# Swapping side chains on a minibinder for phosphoglycolate phosphatase

The target is a bacterial phosphoglycolate phosphatase.

Target sequence: MKRLSGWAVFDLDGTLVDTLDEITAALNRVLIRHRRKVLGREEVRDLVGHGPNTLLERAWSRTGLAAKRGEATELADEYSTEYERNPAGMSRPYPGVGAGLQRLQQLGWKMGVCTNKHGEAARELIRELGWDSWIRVIVSGDETFRKPDPRPLWMALRRLGAVPGRHLFIGDSEVDLLTAQRAGVEAVFLGHGYGQAGGFQVRSFLDPVDFFRWMAQSGPRVVVKRGARRA

Starting binder: SDDDGLSDEEKEEKVKALELAARMVILKFMKMALEGKPLSDEDKEEIRDMIETLEKNAKKAPPSAADSFNHIVKALKEFLQ

Computed backbone of the complex, before any changes:
């Protein structure tokens, strides 16, 4: 029996890596500089997933007068600078993710990241974790289009060299599930992260270990008989 | 519904097959665009044929599949100028 290749694209924050402390620290330094109250970790959890501009817009609305038009972009740049100033080691993979990614690589899955996170931060995080040989493509919030637009996910698949076979997008939020729907790509929801499935009917896992076990047991694809099959 | 004689599973398989075919067309022309290659007349006809197929199927598809097809059509139309 001959296996076909499989392609798995992941969100990063809240899916593979718990980055919330790092995000909160950078965000609060910006808030303090602008004389706004700080936000707690759990308040910030509710704000993440849509990229830095939306994060800052929401943080501004939670801490005083809303951001003026154009101001959120400037604040997002400031936030990204503060993010780069965080000490190393503030973000940790969810339990089982590192070993799970290694096993999927060994099984022949082609893996990439599709994130609204700033690209320099995403690349540095993957490098720090030693995943750069397993995660071959990173499509980030630096692109012209961001999730839930389907184009970042299509771009990730293109850069991975996807051909006919199994294509998956794995994420922890409604943004990811809507992206996958719009892209026509099978989604998997991980409930351990920051967001919710939001009424989507989707294969879901609370524990990343169970997701990686399911992926390993399913394989990329099994060769079937030629012609139409009936179920 | 019973208008085409297909089971729910058979309908789902056809939707998935069309989604894959459309996705492969998207990836092909994204590659060509990134490489700066102009579209031939044959390329444009391939895109138009896929758009027509997707638009016809979107009218009868479940809401999530119709949403997928409509977003792909939007992206394909952008390749045509």
């Amino acid at each position: 029996m001959k296996r076909l290749s499989g392609w798995a694209v992941f969100d990063l924050d809240g899916t593979l890596v718990d980055t919330l402390d790092e995000i909160t620290a950078a965000l609060n330094r910006v808030l303090i500089r602008h004389r706004r109250k700080v936000l707690g970790r759990e308040e910030v959890r509710d704000l993440v997933g849509h990229g830095p501009n939306t994060l800052l817009e929401r943080a501004w609305s939670r801490t005083g007068l809303a951001a003026k038009r154009g101001e959120a972009t400037e604040l997002a740049d400031e936030y990204s600078t503060e993010y780069e100033r965080n000490p190393a080691g503030m973000s940790r993979p969810y339990p089982g993710v590192g070993a799970g990614l290694q096993r999927l690589q060994q099984l022949g899955w082609k893996m990439g990241v599709c994130t609204n996170k700033h690209g320099e931060a995403a690349r540095e995080l993957i490098r720090e974790l030693g995943w750069d040989s397993w995660i071959r493509v990173i499509v980030s919030g630096d692109e012209t289009f961001r999730k839930p637009d389907p184009r970042p996910l299509w771009m990730a698949l293109r850069r991975l060299g996807a051909v006919p076979g199994r294509h998956l997008f794995i994420g922890d939020s409604e943004v990811d599930l809507l992206t996958a729907q719009r892209a026509g790509v099978e989604a998997v929801f991980l409930g351990h992260g920051y967001g919710q499935a939001g009424g989507f009917q989707v294969r879901s896992f609370l524990d990343p270990v169970d997701f990686f076990r399911w992926m390993a047991q399913s394989g990329p694809r099994v060769v079937v008989k030629r012609g139409a099959r009936r179920a | 519904s019973d208008d085409d004689g297909l089971s729910d599973e058979e309908k789902e398989e056809k939707v998935k097959a069309l989604e894959l075919a459309a996705r492969m067309v998207i990836l092909k022309f994204m590659k060509m665009a990134l490489e700066g290659k102009p579209l031939s007349d044959e390329d444009k006809e391939e895109i138009r044929d896929m758009i027509e197929t997707l638009e016809k199927n979107a009218k009868k598809a479940p809401p999530s599949a119709a949403d997928s097809f409509n977003h792909i059509v939007k992206a394909l139309k952008e390749f045509l100028q």

All structures here are computed, and the effect of each swap is inferred from those predictions rather than measured.

## Helix 1 and the target's P164 and R158

Q: The binder's L20, on helix 1, rests against P164 in a target loop. What does the larger side chain of L20W do?

A: It is predicted to diminish binding greatly. The binder can no longer be placed on the target with confidence, so there are no new contacts to read. Tryptophan may be too bulky for the space beside the proline. The starting design remains the running best.

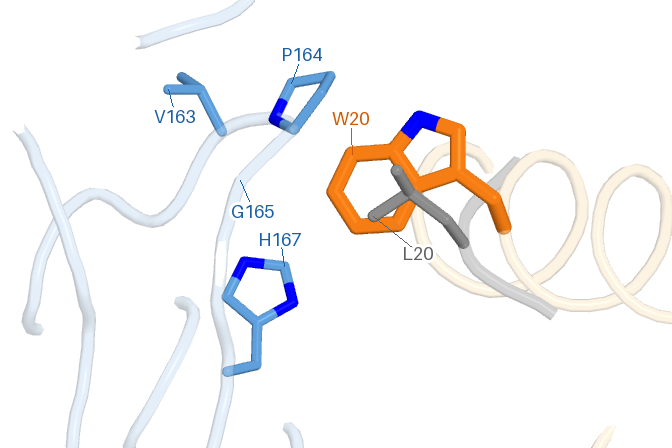
L20W near the target's V163, P164, G165 and H167, with the old side chain in gray, the new one in orange and target residues in blue. These views use one predicted model apiece and draw its polar contacts as dashes; only those that persist from model to model count as bonds in the text.

Q: Phenylalanine has a smaller ring system. How does L20F compare with the leucine that lies on the target's P164?

A: It too comes out far behind in the prediction, again without a reliable bound arrangement. Both aromatic variants suggest that this loop accommodates a branched aliphatic side chain better than a broad, rigid ring. L20 stays.

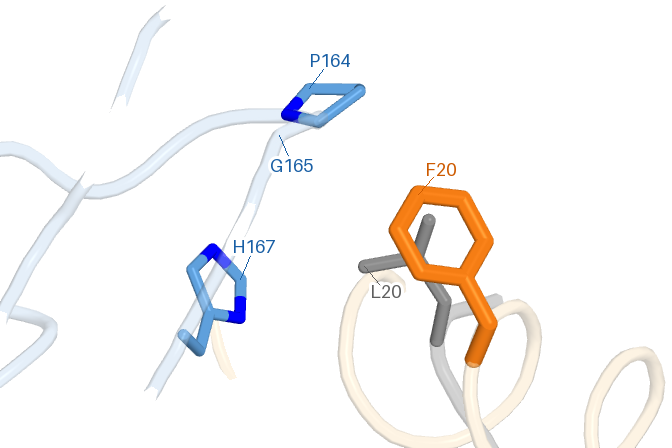
L20F beside the target's P164, G165 and H167.

Q: Farther along helix 1, the binder's L34 touches the target's M155 and R158. What happens when L34E puts a negative charge there?

A: The swap is expected to enhance affinity by a large margin. E34 gives up the contact with the target's M155, but still lies against R158 and now forms a salt bridge with it. The likely advantage is that glutamate can answer the arginine's charge, which leucine cannot. This variant becomes the running best.

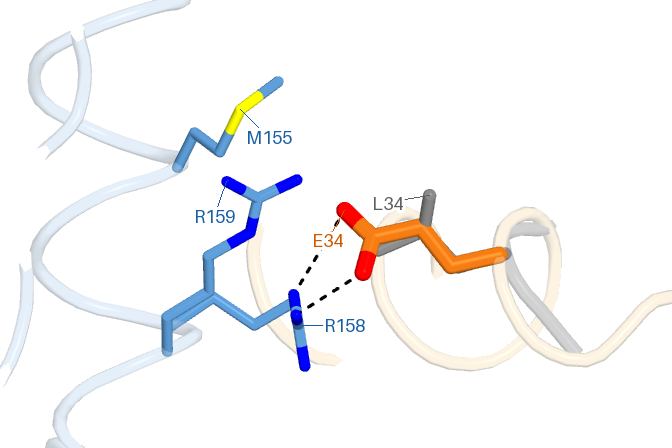
L34E with the target's M155, R158 and R159.

Q: The binder's L27 sits among the target's W154, L157 and R158. How does L27Y fare?

A: It is predicted to be deleterious, and L27 is retained. Tyrosine keeps those neighbors and also reaches the target's H167, forming a hydrogen bond to it. The contacts alone do not explain the loss; perhaps fitting the long ring and burying its hydroxyl cost more than the bond returns.

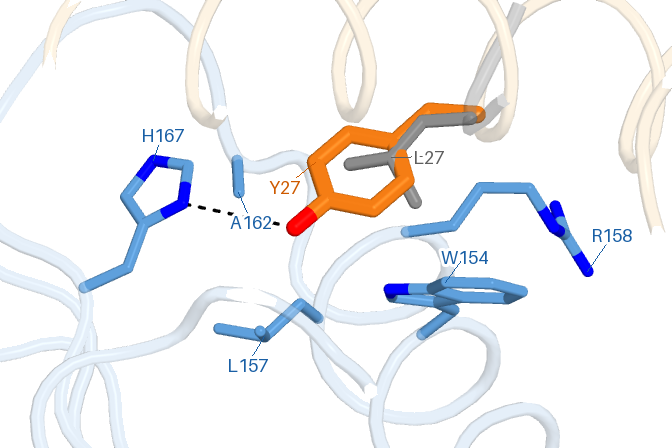
L27Y among the target's W154, L157, R158, A162 and H167.

## Around the target's W154

Q: On helix 3, the binder's I72 leans on the target's W154. What follows when I72A trims it to a methyl group?

A: The variant comes out ahead in the prediction, and I72A joins L34E in the running best. A72 only grazes the tryptophan, so no added contact accounts for the gain. One possibility is that isoleucine crowds a ring that several other binder residues also touch, and alanine lets them settle around it.

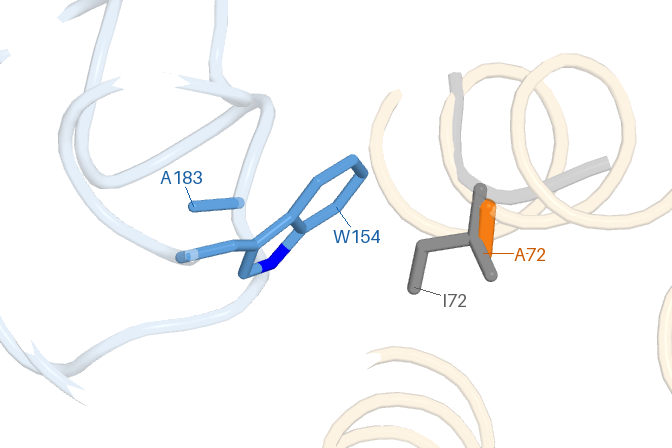
I72A next to the target's W154 and A183.

Q: The binder's R23, on helix 1, contacts the target's W154 and V185 and hydrogen bonds to its H167 and G184 backbone. What is the effect of R23F?

A: It is expected to reduce affinity sharply. F23 lies against the target's W154, L157 and H167, without the hydrogen bonds. Elsewhere, the binder's E34 gains packing on target R158 and its D67 pairs with target R182, but its L20 leaves target P164. A rigid ring may push the helix out of position along that loop. The swap is not kept.

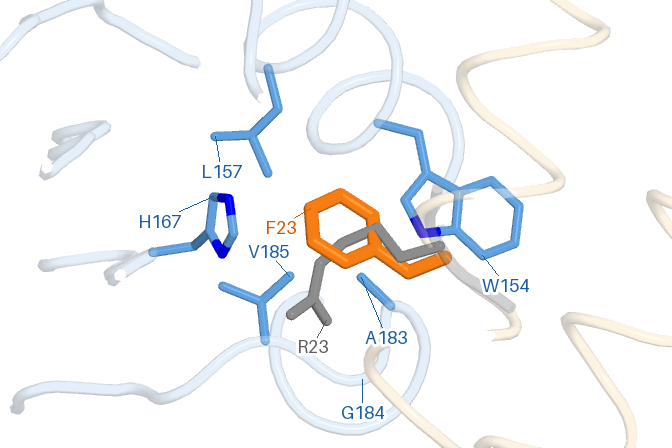
R23F amid the target's W154, L157, H167, G184 and V185.

Q: Isoleucine is leucine's size but branches closer to the backbone. What does L27I do where the binder meets the target's W154, L157 and R158?

A: It is predicted to be neutral. I27 loses touch with the target's W154 while keeping L157 and R158. Set beside the tyrosine variant, this suggests that a medium aliphatic side chain matters more here than that particular contact. The running best keeps L27.

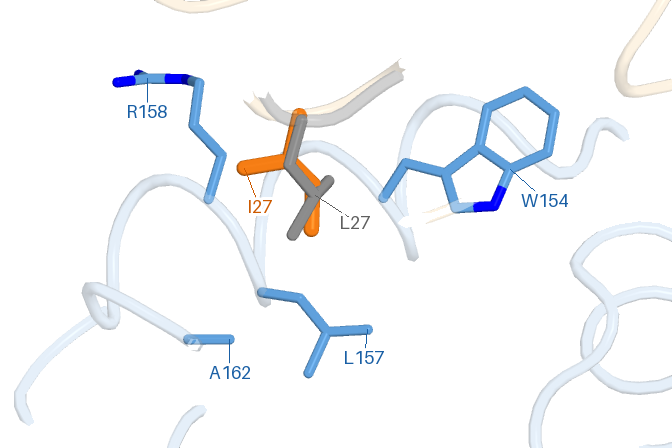
L27I with the target's W154, L157, R158 and A162.

## Helix 3 and the target's Q181 and R182

Q: The binder's H71 lies against the target's P150 and R182. How does H71Q, polar but without a ring, compare?

A: Glutamine is predicted to diminish binding, so H71 stays. Q71 touches the same target residues, which leaves the cause uncertain. A flat ring plausibly offers proline and arginine a better surface than a flexible amide side chain does.

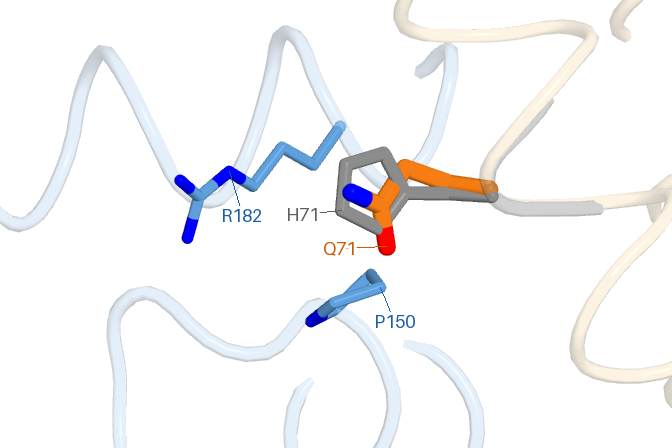
H71Q beside the target's P150 and R182.

Q: The binder's small S68 only skims the target's Q181, R182, A183 and G184. What comes of extending it with S68R?

A: The variant falls far behind in the prediction and is set aside. R68 does reach the target's Q181, but the binder's S64 loses its contact with that residue and D67 its hydrogen bond to it. The binder's E19 also parts from target G184. The long side chain seems to wedge the surfaces apart.

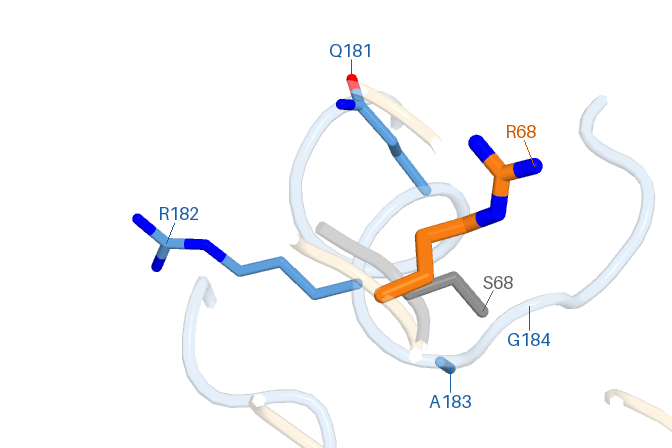
S68R facing the target's Q181, R182, A183 and G184.

Q: And if the same serine, in light contact with the target's Q181 to G184, takes a negative charge through S68E?

A: This is also predicted to be strongly deleterious. E68 presses on the target's R182 and G184. The binder's D67 trades its hydrogen bond to target Q181 for a salt bridge with R182, and the binder's E34 gains packing on target R158. Since both charges fare badly, size is the likelier problem. S68 remains.

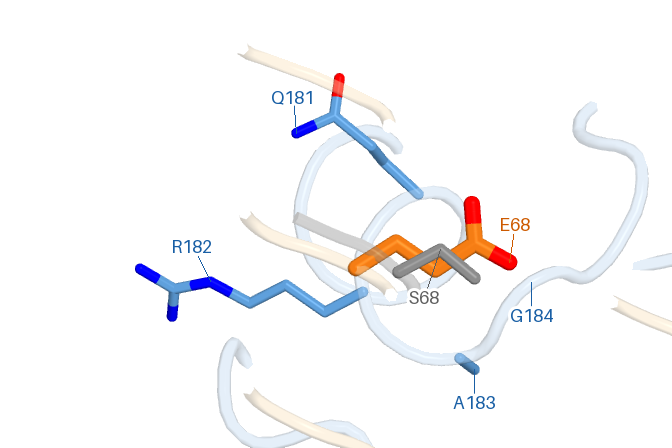
S68E facing the target's Q181, R182, A183 and G184.

## Helix 1 and the target's loops

Q: The binder's E19 rests on G184 in a target loop. What does E19Q do, keeping the shape while removing the charge?

A: It is predicted to boost binding. Q19 still rests on the glycine, while the binder's E34 gains packing on target R158 and its R23 loses packing on target W154. Glycine offers no positive partner for a carboxylate, so a neutral amide may be easier to bury against its backbone. The running best now carries E19Q/L34E/I72A.

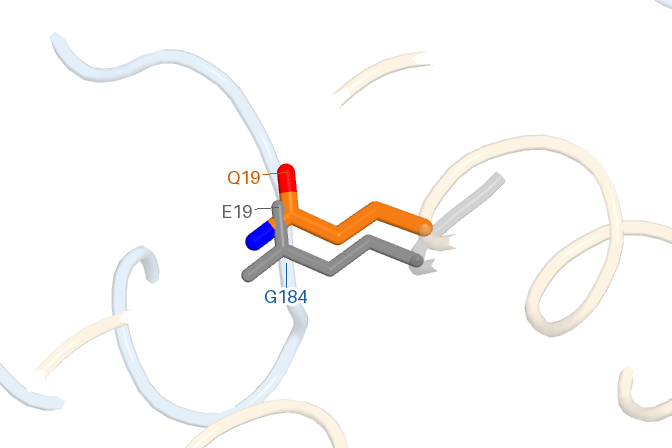
E19Q next to the target's G184.

Q: The binder's M24 covers the target's V163 and P164. How does the shorter, polar side chain of M24N fare?

A: A large reduction in affinity is expected. N24 hardly reaches the target's P164, and the binder's L20, L27 and S64 lose contact with the target's P164, L157 and Q181, respectively. New contacts from the binder's R23, D67 and S68 to the target's H167, R182 and Q181 do not compensate. Methionine probably seats the helix on this nonpolar loop, and it stays.

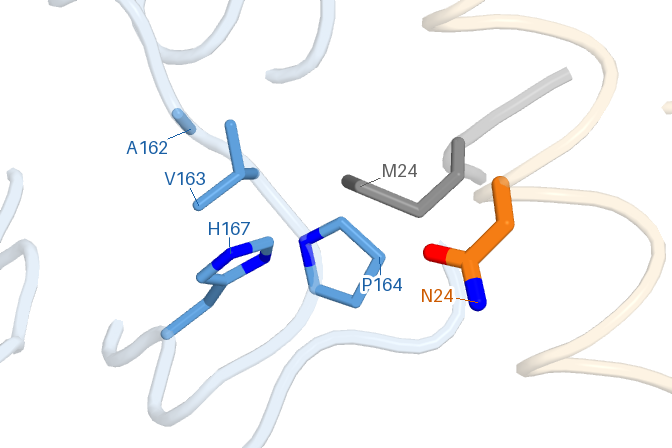
M24N near the target's A162, V163, P164 and H167.

## The periphery and the polar contacts

Q: The binder's E13, early in helix 1, has no consistent partner on the target. Does E13V change anything?

A: The prediction is about level. V13 finds no lasting contact either, so the position probably lies too far from the interface for its charge to matter. The running best is unchanged.

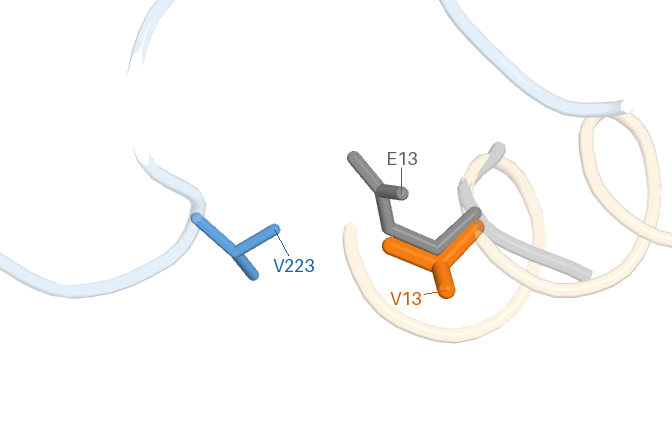
E13V with the target's V223.

Q: Back on helix 3, what if H71Y replaces the binder's histidine against the target's P150 and R182?

A: The swap is predicted to be neutral and is not carried forward. Y71 keeps both neighbors and adds a hydrogen bond to the target's R182. With tyrosine matching histidine and glutamine trailing, the ring appears to be the useful feature.

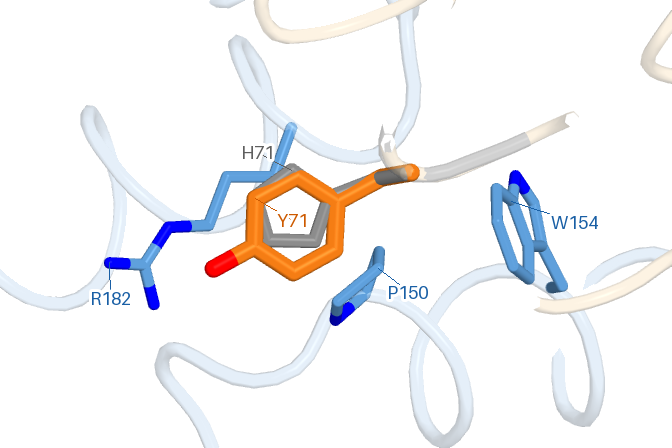
H71Y among the target's P150, W154 and R182.

Q: In the running best, the binder's R23 touches the target's V185 and hydrogen bonds to its H167 and G184 backbone. What does shortening it with R23T do?

A: Affinity is expected to stay about the same. T23 makes neither hydrogen bond and merely brushes the target's W154, H167 and A183. Those bonds apparently bring little net benefit, which points to bulk or shape as phenylalanine's problem at this position. R23 is retained.

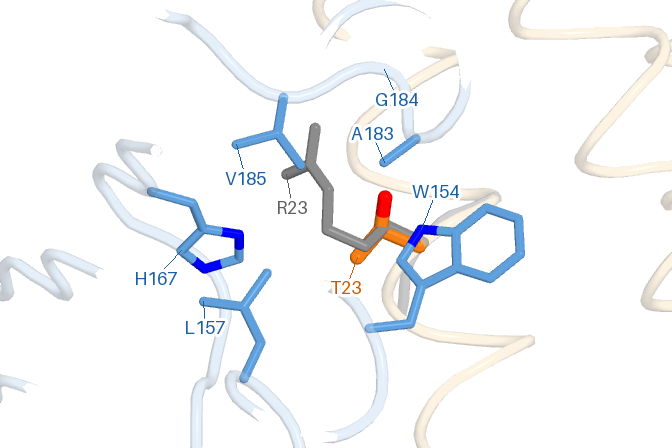
R23T near the target's W154, H167, A183, G184 and V185.

Q: The binder's D67, on helix 3, hydrogen bonds to the target's Q181. How does D67T compare?

A: It comes out even in the prediction, and D67 stays. Threonine lacks that bond but sits against the target's Q181 and R182. The added packing may offset the loss, or the bond may contribute little to begin with.

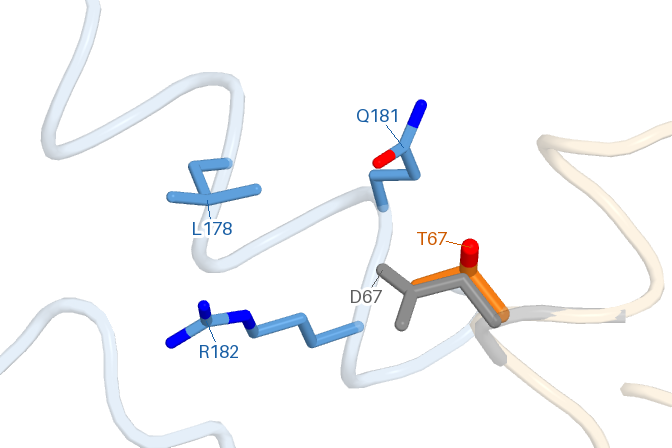
D67T beside the target's L178, Q181 and R182.

Q: What happens when E13Y puts a large aromatic group in place of the binder's E13, which has no stable hold on the target?

A: Predicted binding is essentially unchanged, and the swap is not adopted. Y13 makes only glancing contact with the target's A228, probably too little to matter.

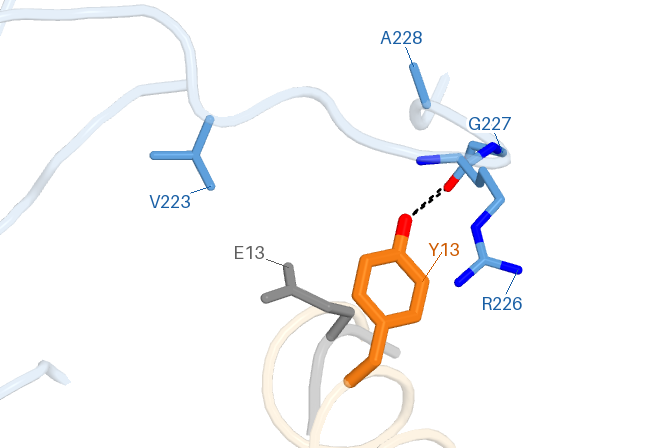
E13Y with the target's V223, R226, G227 and A228.

## The whole interface

The best design overall carries E19Q/L34E/I72A. It comes out far ahead of the start in the prediction, with a confidently modelled interface.

Final binder: SDDDGLSDEEKEEKVKALQLAARMVILKFMKMAEEGKPLSDEDKEEIRDMIETLEKNAKKAPPSAADSFNHAVKALKEFLQ

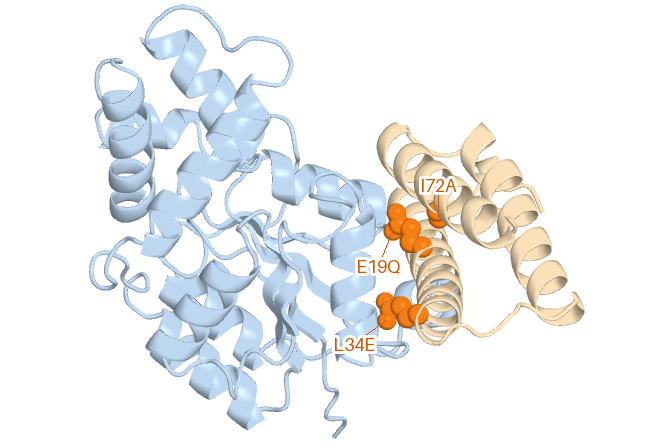
The final complex, with the target in pale blue, the binder in pale orange and the side chains changed by E19Q/L34E/I72A as orange spheres.

The predictions favor a binder that lays nonpolar side chains along helix 1: L20 and M24 on the target's V163 and P164 loop, and leucine or isoleucine at binder position 27 against the target's L157 and R158. The binder's I26, M30 and A75 also surround the target's W154 in the model, though no variant tests them.

Around this core, they favor glutamate at binder position 34 to pair with target R158, neutral glutamine at 19 over target G184, and a histidine or tyrosine ring at 71 against target P150 and R182. Binder positions 68 and 72 do best with small side chains, while 13 and 67 tolerate the swaps tried and 23 accepts arginine or threonine.

They disfavor aromatic rings at binder positions 20, 23 and 27, a short polar residue at 24, glutamine at 71, and a long side chain of either charge at 68. On this surface, a good fit appears to count for more than an extra hydrogen bond.